# Mutating a helical minibinder against CysO

Target, the bacterial sulfur carrier protein CysO: MNVTVSIPTILRPHTGGQKRVSASGDTLGAVISDLEANYSGISERLVDNGKLHRFVNIYVNDEDVRFSGGLDTEIADGDSVTILPAVAGG

Starting design, a 76-residue minibinder: SPQDRYERRLIATAEEVIEDAEREPTDEMYFFVELFYDALEKYLRANPNAIHKARLEELLRRLAELRDEWERRAAQ

Predicted structure:
Amino acid sequence: MNVTVSIPTILRPHTGGQKRVSASGDTLGAVISDLEANYSGISERLVDNGKLHRFVNIYVNDEDVRFSGGLDTEIADGDSVTILPAVAGG
Amino acid sequence: SPQDRYERRLIATAEEVIEDAEREPTDEMYFFVELFYDALEKYLRANPNAIHKARLEELLRRLAELRDEWERRAAQ
């Protein structure tokens, strides 16, 4: 599954300044692993102890992944992934 | 209101980041200080009518102080 990942400003040093990058995977966790393979160091900003970091939210097609299985969220071809700061209750 | 609720949640999370960064000043926590500084700055710019504007501005200033302190330590 191929997705477009929107990169927040603070993470762009990991992607060489790119605002959007392509990644692949059949789950969000696999997508993040693919990002790490191409952009070393990005996974540790997003994942903590095998779970999404408590100060990070990720949306897949405008749905907060914390309500769809977190890192186990299924990814469809052409999905849009957005990385954002968390807010309380998310 | 949805705006009031969002702002209160953003405030609560920013407060948690500040508290944790002050208690455990690690590279990880200062990354999140920067993340939330950017988030609050962008929110205030996009929402000049923020319901909790004074509080959000106070937290933005505190986040900026923590960011600046960490940058000075890193430069030594």

The site on CysO included a nonpolar surface formed by Ile10, Leu11, Phe55, Val56 and Pro85, the polar residues Arg45, His53 and Arg54, and the C-terminal tail from Ala86 onward. Binder helix 1 met the target's tail, Arg54 and Phe55, while helix 2 covered the nonpolar surface.

All structures and binding outcomes here were computed, and none was measured. Each step was made on the baseline, the best design up to that point.

## Around target Phe55 and Pro85

Step 1 introduced p.Phe36Trp, and predicted binding was weaker. On binder helix 2, Phe36 had rested against target Phe55, Pro85 and Ala86. The mutant could not be placed reliably, so its contacts were unknown, but the larger indole may have been too bulky for this space.

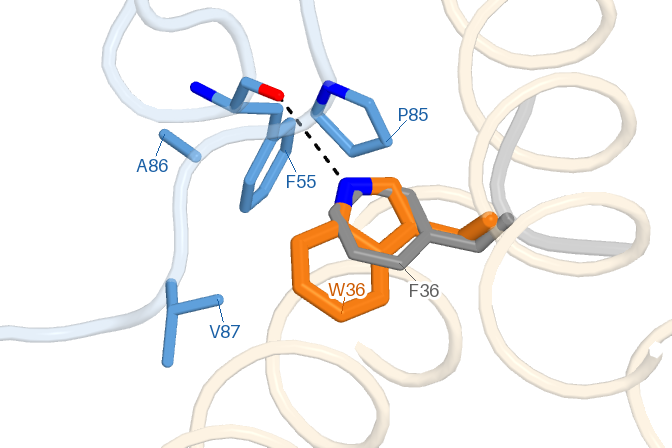
Binder p.Phe36Trp, with the old side chain in gray, the new one in orange, and target Phe55, Pro85, Ala86 and Val87 in blue. Each close-up shows one of several predicted models, with close polar atoms joined by dashes; a bond that most other predictions lack is treated as absent in the text.

In step 2, p.Val17Leu/p.Glu34Arg left the modelled interaction about the same. Binder position 17, on helix 1, still touched target Phe55, and position 34, on helix 2, still touched target Ile10. Glutamate and arginine both have a hydrocarbon stem, which may explain why the charge reversal was tolerated. Neither mutation was kept.

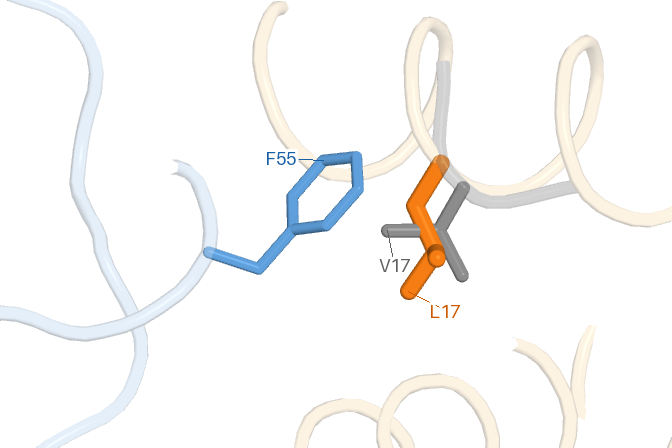
Binder p.Val17Leu beside target Phe55.

Step 3, p.Val17Trp, was expected to give a weaker binder. The small binder valine had sat against target Phe55, and no dependable arrangement emerged with tryptophan. Given the preceding step, the position seemed to have room for leucine but not for a double ring.

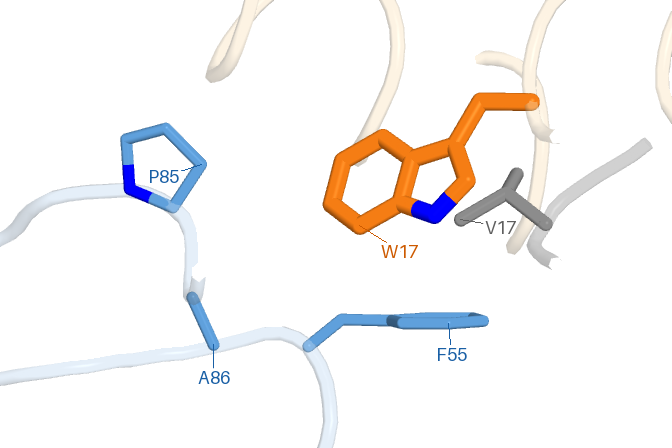
Binder p.Val17Trp with target Phe55, Pro85 and Ala86.

With p.Phe32His in step 4, the modelled interaction got much weaker. Binder Phe32 had reached from helix 2 to target His53, Phe55 and Val56, and the mutant's placement was uncertain. Histidine is smaller and more polar, so it probably made a poor substitute on this largely hydrophobic patch.

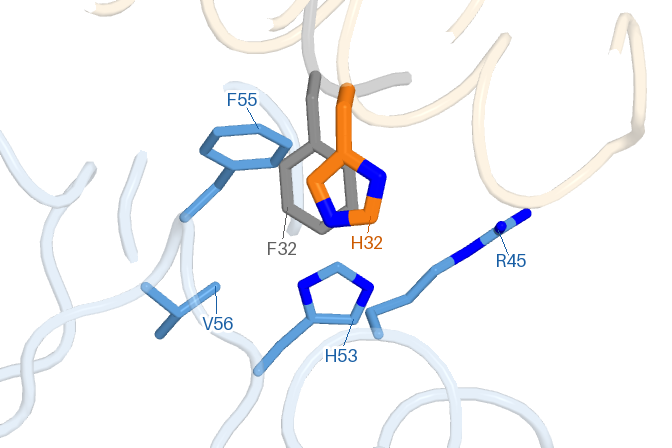
Binder p.Phe32His with target Arg45, His53, Phe55 and Val56.

Step 5 made p.Leu35Phe, and predicted binding was stronger. The leucine on binder helix 2 had touched target Ile10 and Pro85. Phenylalanine kept both and also reached target Pro8 and Leu84, suggesting that its broad ring covered this nonpolar surface more fully. Although binder Arg9 lost contact with target Val87, this design became the baseline.

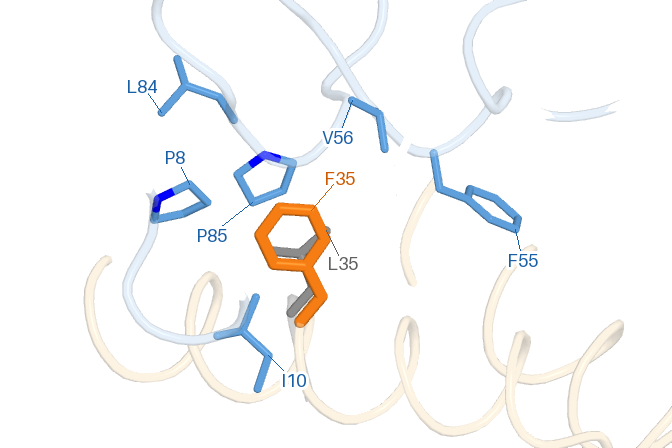
Binder p.Leu35Phe with target Pro8, Ile10, Leu84 and Pro85.

## Target Arg54, the tail and the binder helices

Step 6, p.Glu16Pro, weakened the modelled interaction. Binder Glu16 had formed a salt bridge with target Arg54 and leaned on Phe55, whereas proline only grazed that ring. Binder Thr13 traded target Phe55 for Val87, and binder Phe36 lost target Ala86. Besides removing the charge, proline may have distorted helix 1, since it lacks the amide hydrogen used in helical hydrogen bonds.

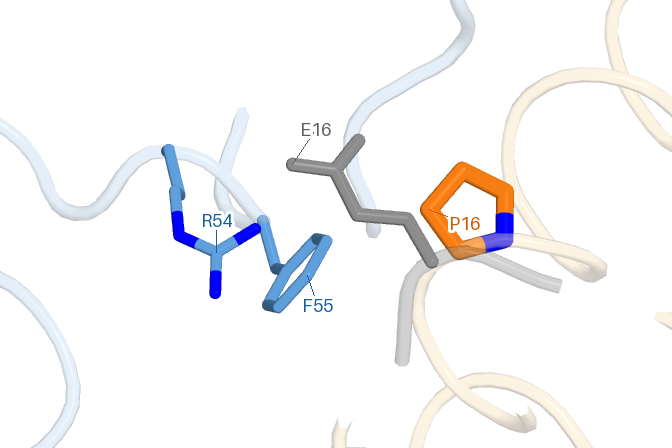
Binder p.Glu16Pro with target Arg54 and Phe55.

After p.Val33Ile in step 7, predicted binding was essentially unchanged. Neither side chain at this helix 2 position made lasting contact with CysO, so the extra carbon apparently had nothing to engage. The baseline kept valine.

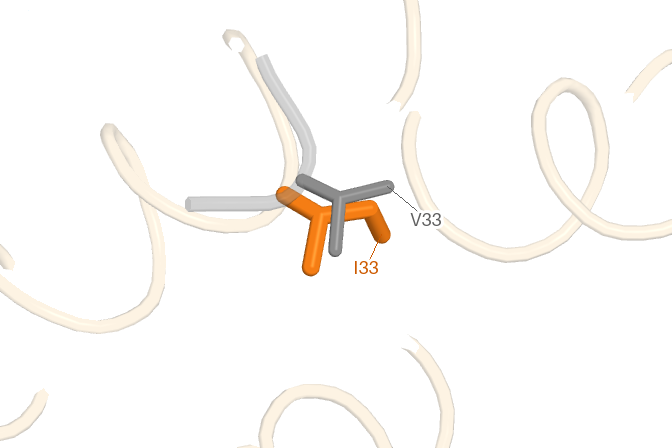
Binder p.Val33Ile, with no target residue near enough to draw.

Step 8 combined p.Arg9Thr/p.Glu16Pro and was expected to give a much weaker binder. In the baseline, binder Arg9 on helix 1 hydrogen-bonded to the backbone of target Ala88 and lay against Ala88 and Gly89, while binder Glu16 paired with target Arg54. The double mutant had no reliable placement. Proline alone had cost less, which suggested that shortening residue 9 added to the damage.

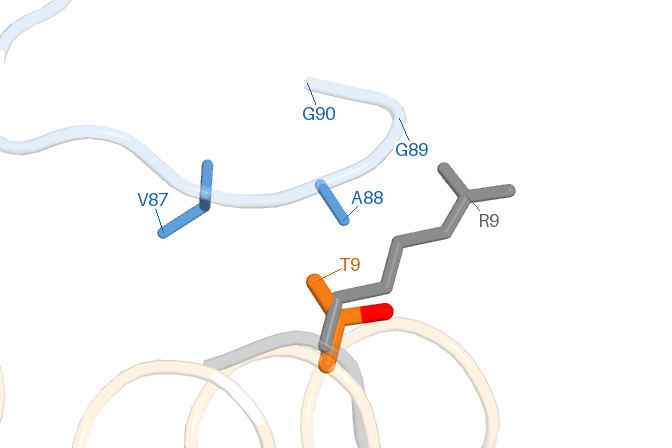
Binder p.Arg9Thr with target Val87, Ala88, Gly89 and Gly90.

Step 9 tested p.Arg9Phe alone, and predicted binding was much weaker. No trustworthy complex showed where the ring went. A phenylalanine side chain cannot donate a hydrogen bond, and the exposed backbone of the target's tail probably suited the long, flexible, polar arginine better.

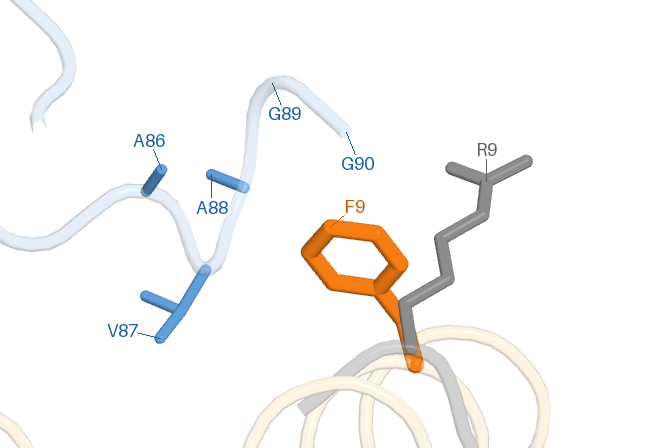
Binder p.Arg9Phe beside the target tail from Ala86 to Gly90.

In step 10, p.Arg9Gln/p.Phe32Val made the modelled interaction much weaker. The mutations shortened both the binder arginine lying along the tail and the side chain meeting target His53, Phe55 and Val56. The new contacts were uncertain, and the loss could not be divided between the two changes.

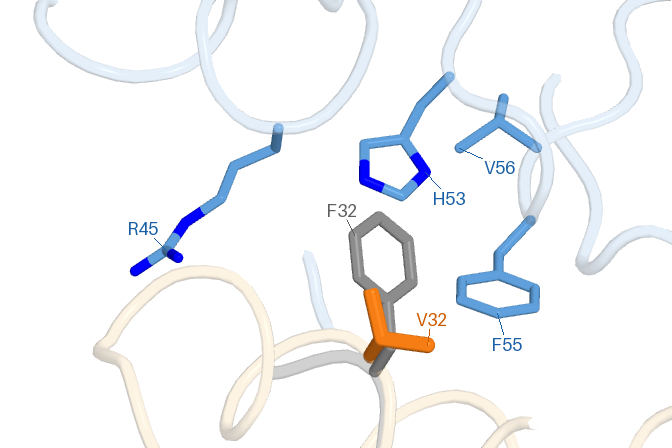
Binder p.Phe32Val, laid onto the earlier design's pose, with target Arg45, His53, Phe55 and Val56.

## Along binder helix 2

Step 11, p.Glu34Leu/p.Phe36Tyr, was expected to give a stronger binder. Binder Leu34 kept the contact with target Ile10, now with a fully nonpolar side chain. Binder Tyr36 still lay against target Phe55 and Pro85 and added hydrogen bonds to the backbone of Phe55 and Ala86, as a ring bearing a hydroxyl can. Binder Arg9 also regained target Val87. Either mutation or both could have been responsible, and the pair entered the baseline.

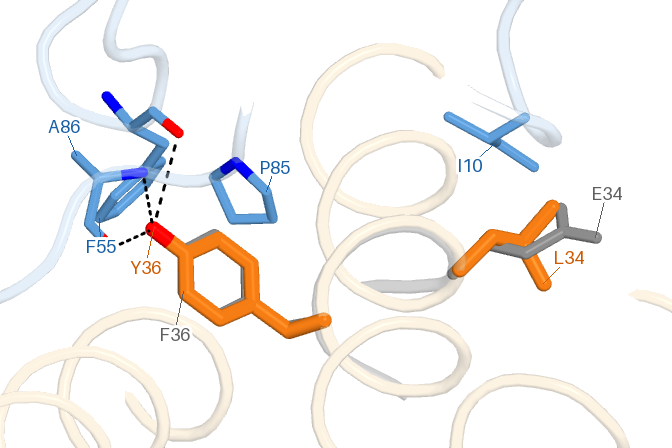
Binder p.Glu34Leu/p.Phe36Tyr with target Ile10, Phe55, Pro85 and Ala86.

With p.Glu28Leu in step 12, predicted binding stayed about level. This residue near the start of binder helix 2 exchanged a hydrogen bond to target His53 for packing against target Arg45. The two interactions may have been of similar worth, and glutamate was retained.

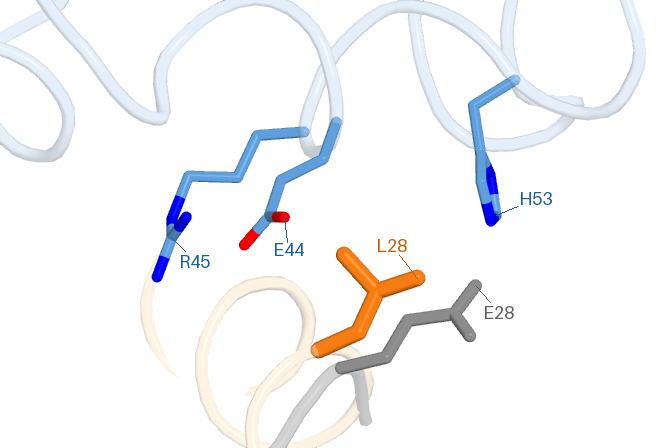
Binder p.Glu28Leu with target Glu44, Arg45 and His53.

Step 13 was the reversion p.Phe35Leu, and the modelled interaction got much weaker. Leucine held on to target Ile10 and Pro85 but no longer reached Pro8 or Leu84, and binder Thr13 lost its hydrogen bond to the backbone of target Ala88. Together with step 5, this supported the idea that the ring's wider reach mattered.

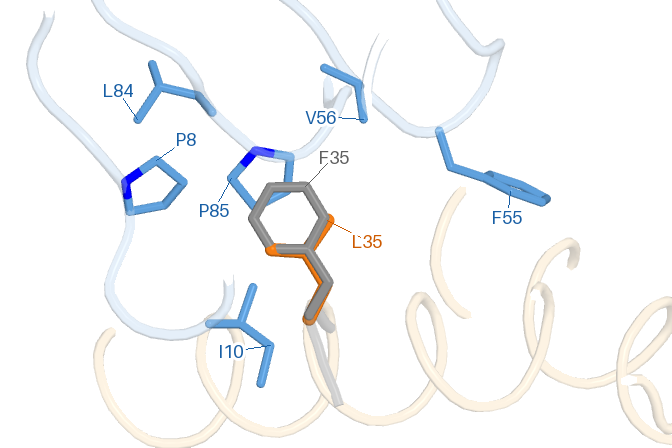
Binder p.Phe35Leu with target Pro8, Ile10, Leu84 and Pro85.

In step 14, p.Asp27Glu strengthened predicted binding. Binder Asp27 had only brushed target Arg45, whereas glutamate formed a salt bridge with it. Both carry the same charge, so the extra methylene probably brought the carboxylate within range. The mutation was carried forward.

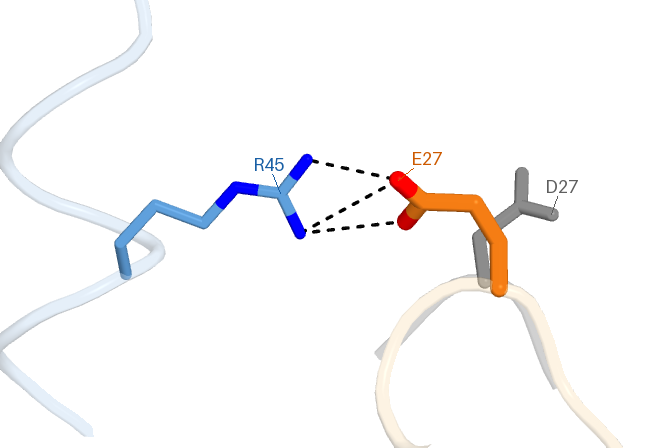
Binder p.Asp27Glu beside target Arg45.

Step 15, p.Tyr36Lys, was expected to give a much weaker binder. Lysine kept a hydrogen bond to the backbone of target Ala86 but lost the one to Phe55, along with the packing against Phe55 and Pro85. Binder Arg9 and Thr13 also lost their hydrogen bonds to target Ala88, and Thr13 its contact with target Phe55. A flexible, charged donor apparently could not replace the ring.

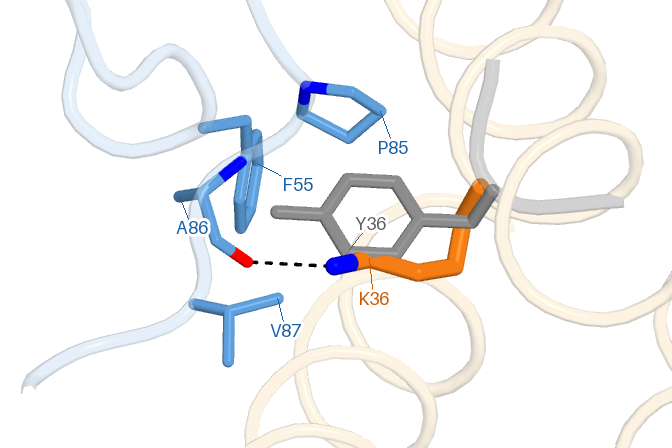
Binder p.Tyr36Lys with target Phe55, Pro85, Ala86 and Val87.

## The polar rim and beyond

Step 16 changed the binder's own Arg45 with p.Arg45Asn, and the modelled interaction was about the same. This helix 2 position had no persistent contact with CysO before or after. Binder Arg9 picked up a contact with target Gly90 to no evident benefit, and the mutation was dropped.

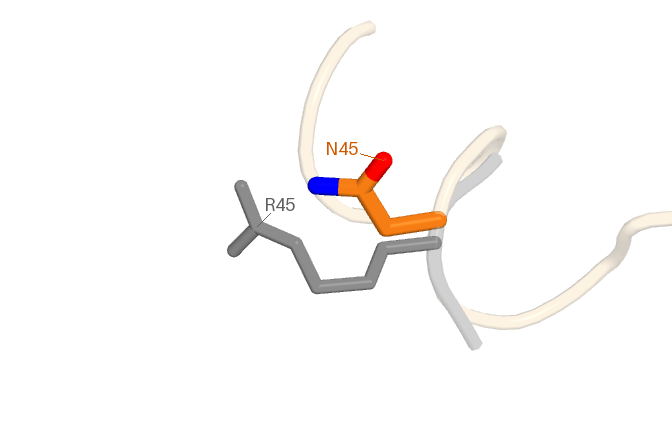
Binder p.Arg45Asn, with no target residue close enough to show.

In step 17, p.Glu28Leu/p.Tyr30His made no clear difference to predicted binding. Binder residue 28 again swapped its hydrogen bond with target His53 for contact with target Arg45, consistent with an even trade. Binder position 30, also on helix 2, did not steadily engage CysO with either ring. The baseline stood.

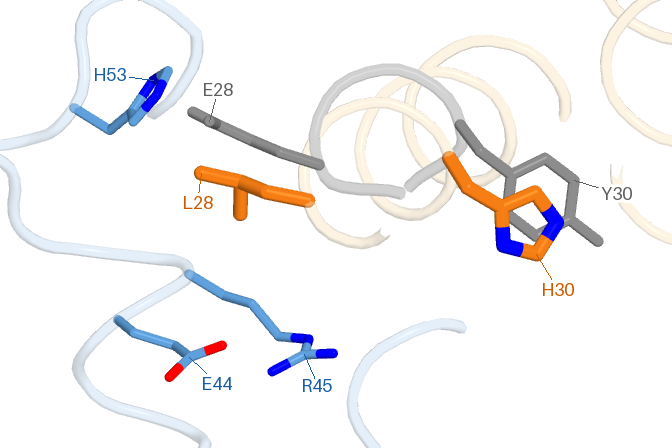
Binder p.Glu28Leu/p.Tyr30His with target Glu44, Arg45 and His53.

Step 18, p.Asp20Glu/p.Glu58Gln, was expected to bind about as well as the baseline. On binder helix 1, Asp20 already formed a salt bridge with target Arg54, and glutamate simply preserved it. Binder position 58, on helix 3, had no stable target contact in either form. Binder Arg9 and Thr13 lost their hydrogen bonds to the backbone of target Ala88, and the contacts did not explain why this carried no clear cost. Neither mutation was adopted.

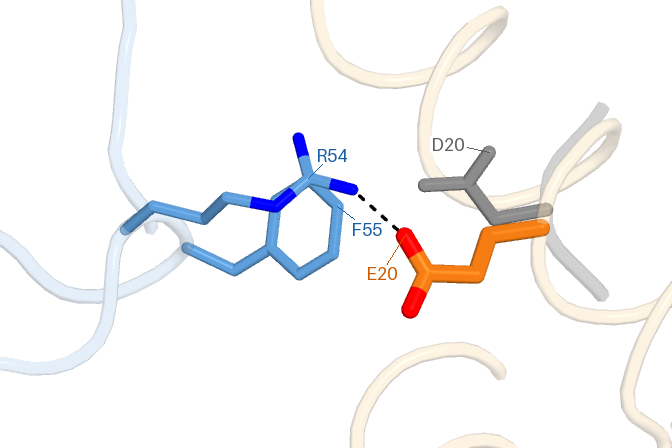
Binder p.Asp20Glu with target Arg54 and Phe55.

## The whole interface

The best design carried p.Asp27Glu/p.Glu34Leu/p.Leu35Phe/p.Phe36Tyr and was expected to be a much stronger binder than the start, with a confidently modelled interface.

Its sequence: SPQDRYERRLIATAEEVIEDAEREPTEEMYFFVLFYYDALEKYLRANPNAIHKARLEELLRRLAELRDEWERRAAQ

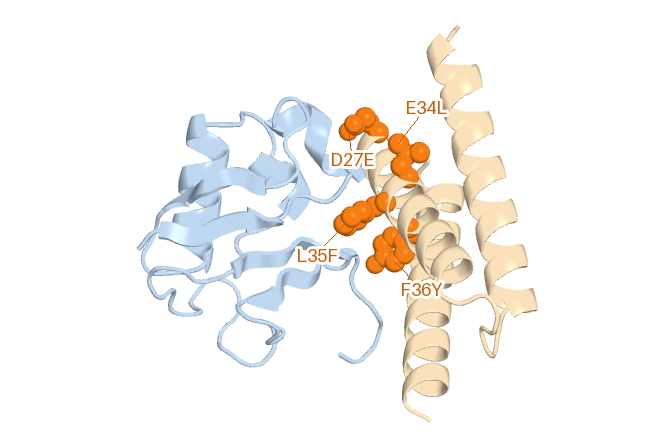
The final complex, with CysO in pale blue, the binder in pale orange and the side chains that differ from the start as orange spheres.

The predictions favored an aromatic core on binder helix 2: Phe32 against target His53, Phe55 and Val56; Phe35 across target Pro8, Ile10, Leu84 and Pro85; and Tyr36 combining ring packing with hydrogen bonds to the target backbone. The gain with Tyr36 was seen only together with binder Leu34, which lay on target Ile10.

Around that core, they favored polar side chains long enough to reach their partners: binder Arg9 along the target's tail, binder Glu27 at target Arg45, and acids at binder positions 16 and 20 facing target Arg54.

They disfavored tryptophan at binder positions 17 and 36, proline at 16, phenylalanine at 9, and replacing the core rings with smaller or charged side chains. Mutations at positions without steady target contact made little predicted difference.